Fitting a minibinder to a cupin protein

The target was a cupin domain-containing protein from Pseudonocardia, or possibly one domain of it: MAERATVVGKPDTGEYASIQGQALTPMITAETAGSHRISGGSVRMPPGGVSRTHVHAESDIIVAVVSGEAATVVWQDGEPTVLPHSVEEMCYVPAGIPHCAVNLSLTEPVFALEFRTDPKFNEDVVLRPELEEQARAVVGELRAAPVPVD

The starting binder had 73 residues in three helices: VSETEKEFVELDERMLEVMYRMEDAKSKEELREAYEEYLRIFDEYDELYEKNGGLDPEERRRIRVALLARRRQ

The site included the target's strands around Tyr16 and Gly21 and a loop running from Pro46 to Arg52, offering nonpolar patches, exposed backbone and charged side chains. All structures and binding effects here were computed, not measured. Each mutant was built from and compared with the reference, the best design so far.

Mutant 1. The binder received valine in place of Met19, phenylalanine in place of Tyr38 and tryptophan in place of Pro57. Met19 had rested on target Gly21 to Ala23 and Pro46, Tyr38 had hydrogen-bonded to the backbone of target Gly21 and Val50, and Pro57 had grazed target Glu123. Predicted binding was greatly reduced, with no reliable pose. Losing methionine's reach and tyrosine's hydroxyl may both have mattered.

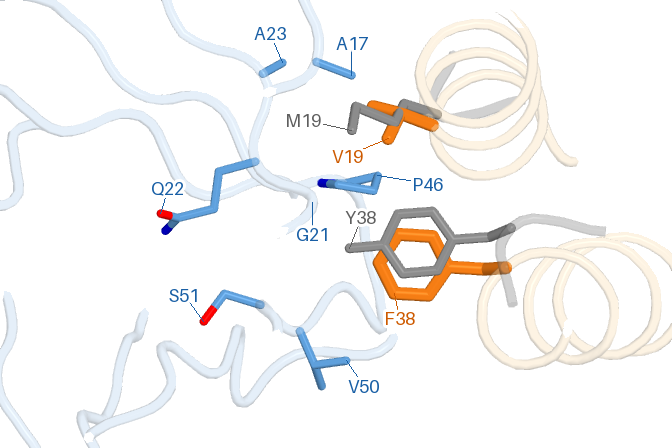
Valine for Met19 and phenylalanine for Tyr38 near target Gly21, Pro46 and Val50, with old side chains gray, new ones orange and target residues blue. Each close-up shows one of several predicted models, with close polar atoms joined by dashes; the text counts only contacts that most of the models share.

Mutant 2. Arginine replaced both Glu23, which had formed a salt bridge with target Arg44, and Leu31, which had touched target Leu106. The predicted loss was large. Both arginines only skimmed the surface, and binder Asp12 lost target Ala17. Repulsion from Arg44 and poorer nonpolar packing were plausible causes.

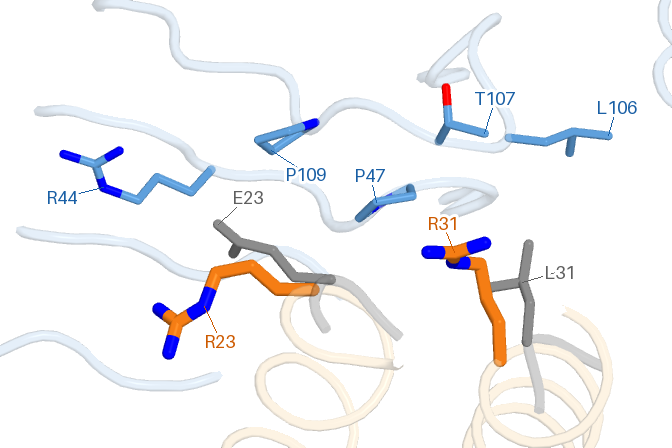
Arginines for Glu23 and Leu31 near target Arg44, Pro47 and Leu106.

Mutant 3. Phenylalanine went in place of Met22, lysine in place of Arg61 and tyrosine in place of Leu68. The originals had met target Pro46, Glu31 and Gly14, respectively. The modelled interaction got much weaker. The binder could not be placed with confidence, perhaps because the rings crowded the interface.

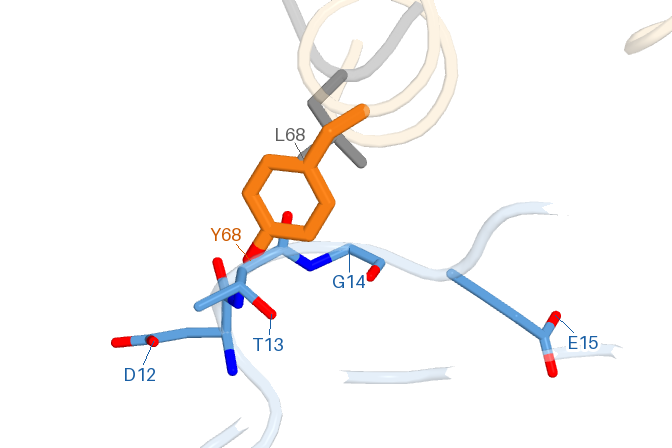
Tyrosine for Leu68, overlaid on the reference pose, near target Thr13 and Gly14.

Mutant 4. Isoleucine replaced Met15, which had lain against target Ala17, and aspartate replaced Glu23, which had met target Arg44, Pro47 and Pro109. Predicted binding was reduced. Isoleucine kept its contact and aspartate kept the salt bridge, but the shorter acid missed both prolines. That, or the loss of nearby contacts from binder Asp12 and Leu16, may have outweighed new ones elsewhere.

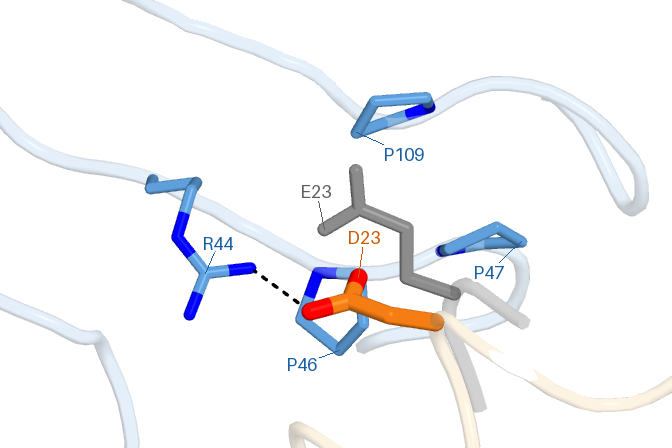
Aspartate for Glu23 near target Arg44, Pro47 and Pro109.

Mutant 5. This carried alanine in place of Leu16, serine in place of Glu58 and lysine in place of Arg61. Leu16 had covered target Glu15 to Ala17, Glu58 had lacked a stable partner, and Arg61 had paired with target Glu31. A large predicted loss followed, leaving the pose uncertain. Alanine may have been too small to fill leucine's space.

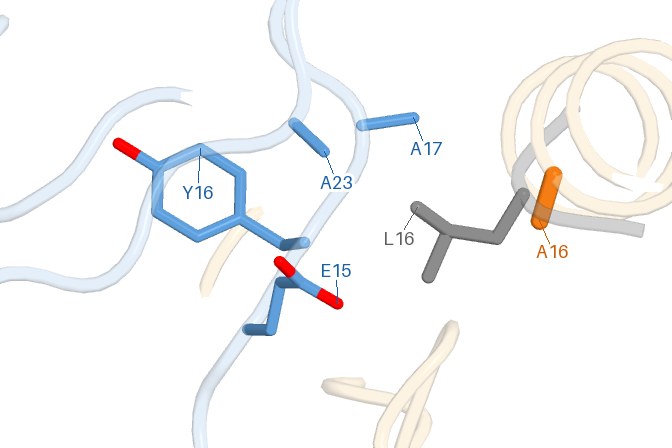
Alanine for Leu16 near target Glu15, Tyr16 and Ala17.

Mutant 6. Glutamine replaced Leu16, tryptophan replaced Glu23 and threonine replaced Leu68. The leucines had lined target Gly14 to Ala17, while Glu23 had paired with target Arg44. The mutant was predicted to bind far worse. No dependable pose emerged, and either the added polarity or tryptophan's bulk could have contributed.

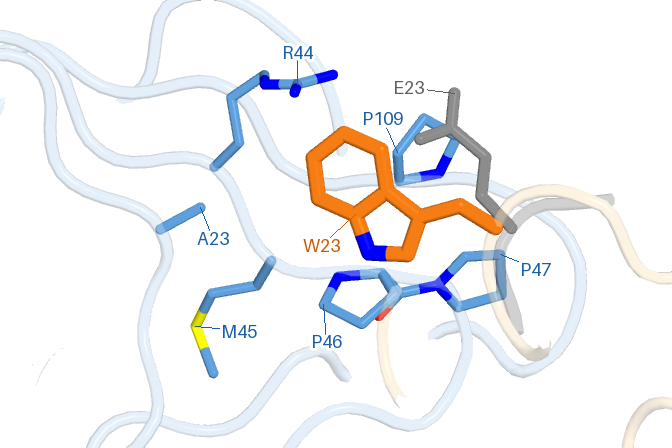
Tryptophan for Glu23 near target Arg44, Pro46 and Pro109.

Mutant 7. The substitutions were tryptophan in place of Phe42, tyrosine in place of Arg61 and lysine in place of Leu67. Their target partners had included Arg52, Glu31 and Tyr16, respectively. The modelled interaction got weaker. All three still touched those partners, but tryptophan shifted off target Gln20 and Gly21, and the Glu31 salt bridge became a hydrogen bond, possibly a poor trade.

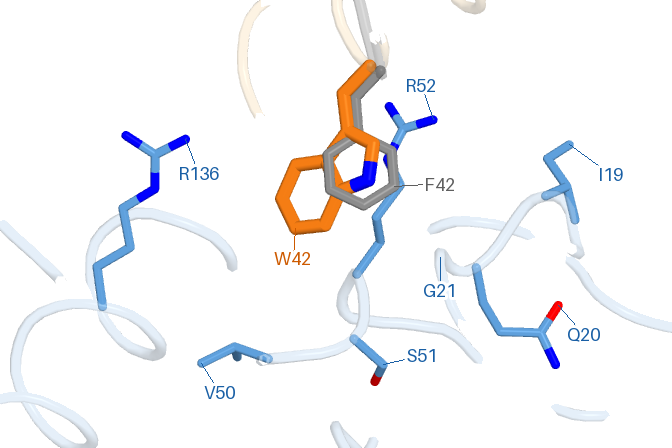
Tryptophan for Phe42 near target Gly21, Val50 and Arg52.

Mutant 8. Threonine went in place of Glu23, tyrosine in place of Leu31 and glutamine in place of Arg71. Glu23 had paired with target Arg44, Leu31 had touched target Leu106, and Arg71 had brushed target Glu15. Predicted binding was improved, and this mutant replaced the starting design as the reference. Thr23 retained target Pro109, while Tyr31 and Gln71 hydrogen-bonded to the backbone of target Pro47 and Glu15, respectively. These bonds and added packing along the binder's second helix probably outweighed the lost salt bridge.

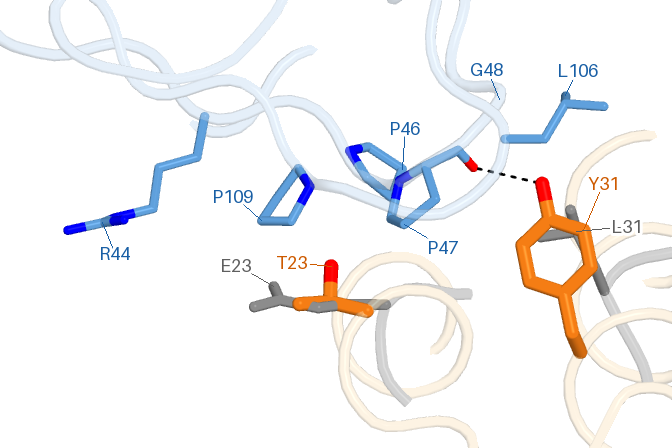
Threonine for Glu23 and tyrosine for Leu31 near target Arg44, Pro47 and Pro109.

Mutant 9. Lysine replaced Tyr31, leucine replaced Phe42 and glycine replaced Asp46. Tyr31 had held target Pro47, and the others had met target Arg52, Asp46 through a salt bridge. The result was a predicted loss. Leucine still engaged Arg52, but lysine and glycine hardly reached the target. The missing contacts likely mattered, and glycine may also have loosened the helix.

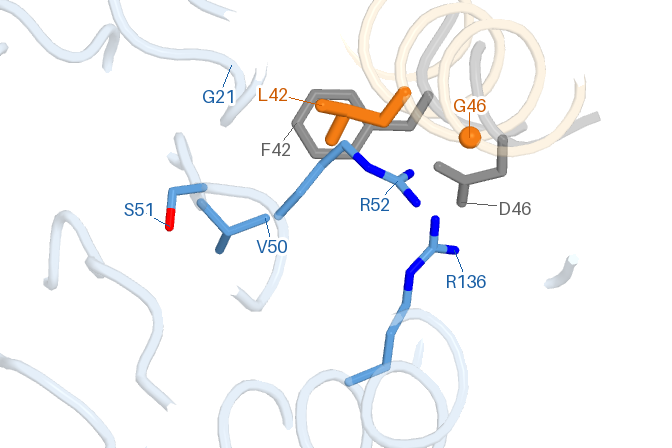
Leucine for Phe42 and glycine for Asp46 near target Val50 and Arg52.

Mutant 10. Phenylalanine took the place of Leu68, which had rested on target Gly14, and isoleucine that of Gln71, which had bonded to the backbone of target Glu15. Predicted binding fell sharply. The ring covered target Thr13 and Gly14, but isoleucine's side chain could not hydrogen-bond, a likely cost. Binder Tyr45 and Tyr49 also lost packing.

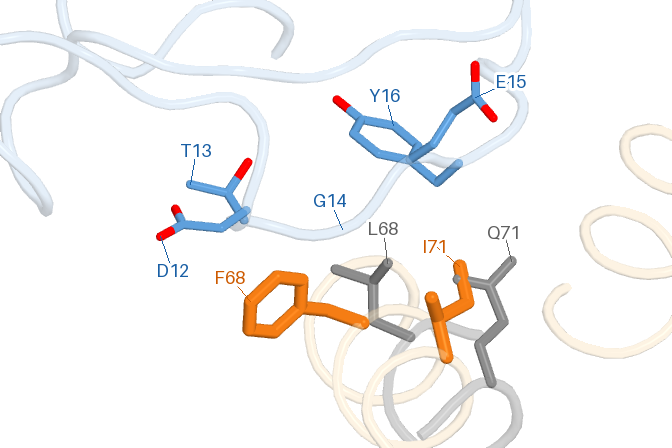
Phenylalanine for Leu68 and isoleucine for Gln71 near target Thr13, Gly14 and Glu15.

Mutant 11. Glutamate replaced both Asp43 and Arg60, and alanine replaced Leu68. Asp43 had grazed target Arg136, Arg60 had met target Ile19 and the backbone of Glu123 and Val125, and Leu68 had touched target Gly14. The modelled interaction got far weaker. Only Glu60 kept a steady contact, with Ile19. An acid near target Glu123 and the vacancy over Gly14 were possible reasons.

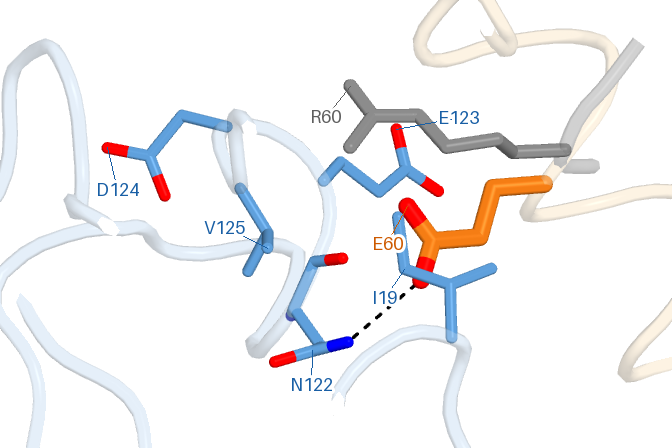
Glutamate for Arg60 near target Ile19, Glu123 and Val125.

Mutant 12. This had glutamate in place of Ile41, which had made no lasting target contact, and methionine in place of Tyr45, which had leaned on target Ile19. It was predicted to bind much worse. Methionine still reached Ile19 and glutamate stayed unengaged, so their contacts did not explain the drop. Elsewhere, binder Tyr49 lost target Leu127, and binder Arg61 lost a salt bridge with target Glu123.

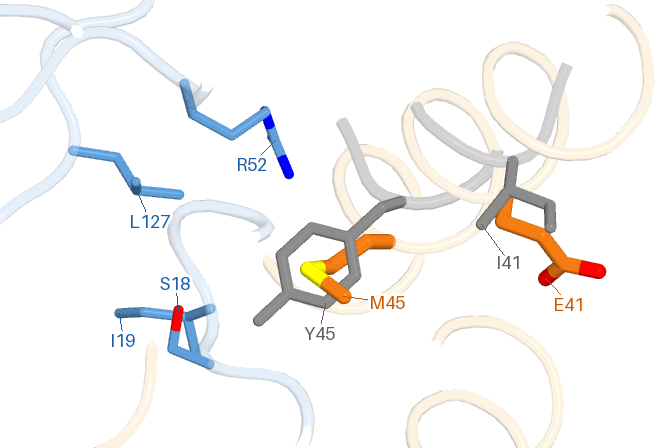
Methionine for Tyr45 and glutamate for Ile41, with target Ile19, Arg52 and Leu127.

Mutant 13. Histidine replaced Phe42, which had lain against target Arg52, and valine replaced Arg60, which had bonded to the backbone of target Glu123 and Val125. A predicted gain made this the new reference. His42 kept the packing and hydrogen-bonded to Arg52 and the backbone of target Val50, while Val60 made only glancing contact. Binder Tyr49 also bonded to the backbone of target Leu127. Together, the new bonds may have more than repaid those lost.

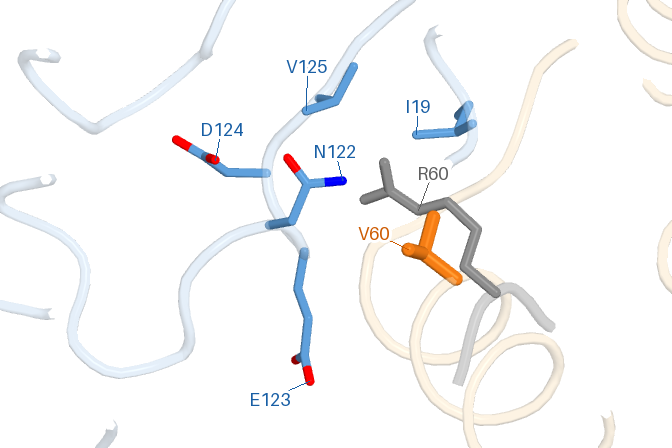
Valine for Arg60 near target Ile19, Asn122 and Glu123.

Mutant 14. Phenylalanine went in place of Leu16, which had sat against target Glu15 and Tyr16, and serine in place of Asp43, by now salt-bridged to target Arg136. Predicted binding was greatly reduced, and no trustworthy pose remained. An oversized ring, the missing charge or both could have been responsible.

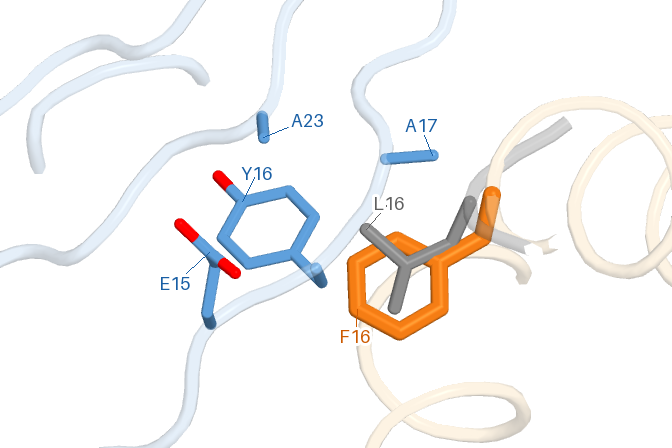
Phenylalanine for Leu16 near target Glu15, Tyr16 and Ala23.

Mutant 15. Leucine replaced Met15, arginine replaced His42 and isoleucine replaced Val60. Met15 had touched target Ala17, His42 had held target Val50 and Arg52, and Val60 had skimmed target Ile19. Predicted binding was essentially unchanged, so the reference stayed. Leu15 kept Ala17, Ile60 settled against Ile19, and Arg42 preserved the Val50 bond while pairing with target Glu132. The replacements apparently did comparable jobs.

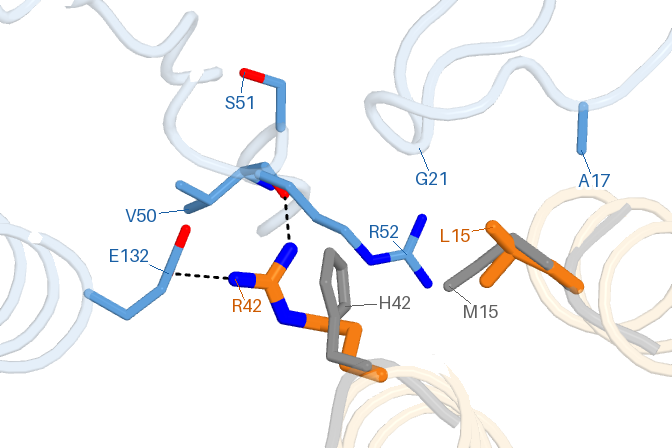
Arginine for His42 and leucine for Met15 near target Ala17, Val50, Arg52 and Glu132.

Mutant 16. Asparagine took the place of Thr23, and leucine that of Glu50. These had rested on target Pro109 and Pro129, respectively. The modelled interaction stayed about level, and neither substitution was kept. Asn23 moved to target Pro46 and Leu50 remained on Pro129, suggesting an even exchange of packing.

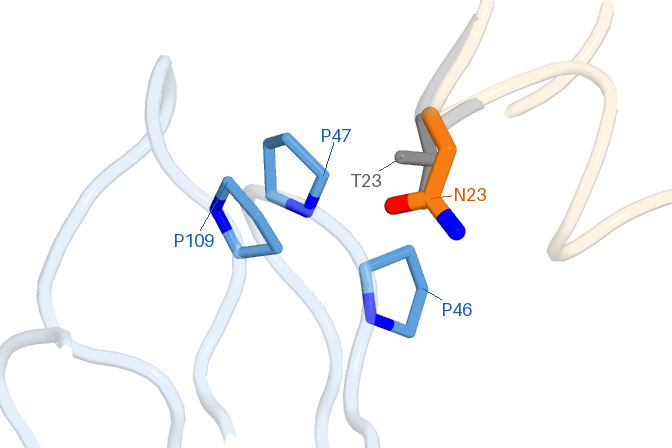
Asparagine for Thr23 near target Pro46, Pro47 and Pro109.

The best design was mutant 13, predicted to bind far better than the start. It carried Thr23, Tyr31 and Gln71 from mutant 8, plus His42 and Val60: VSETEKEFVELDERMLEVMYRMTDAKSKEEYREAYEEYLRIHDEYDELYEKNGGLDPEEVRRIRVALLARQRQ

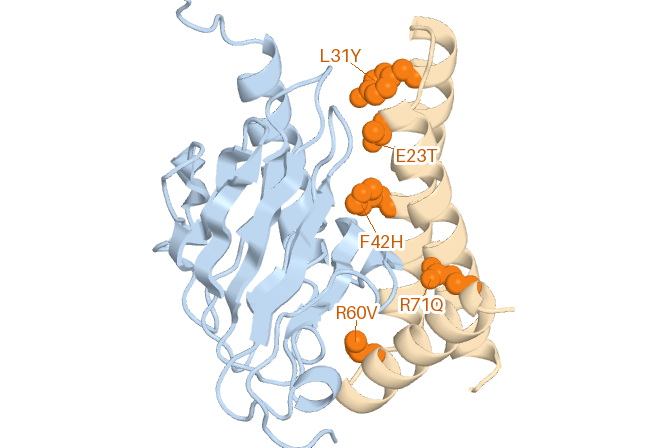
The final complex, with the target pale blue, the binder pale orange and side chains that differ from the start as orange spheres.

Every mutant combined substitutions, so single-position lessons remain inferences. The predictions favored medium-sized nonpolar side chains at binder Met15, Leu16, Met19 and Leu68, lying along target Gly14 to Ala23. They also favored hydrogen bonds to the target's backbone, from binder Tyr31 to Pro47, Tyr38 and His42 to Val50, Tyr49 to Leu127, and Gln71 to Glu15. Arginine also suited binder position 42, small neutral polar residues suited 23, and valine or isoleucine suited 60. Binder Asp43, Arg61 and Arg64 supplied complementary charges. The predictions disfavored designs that resized Leu16 or Leu68, put positive charge at binder position 31 or an acid at 60, or stripped the hydrogen-bonding groups from Tyr38 or Gln71.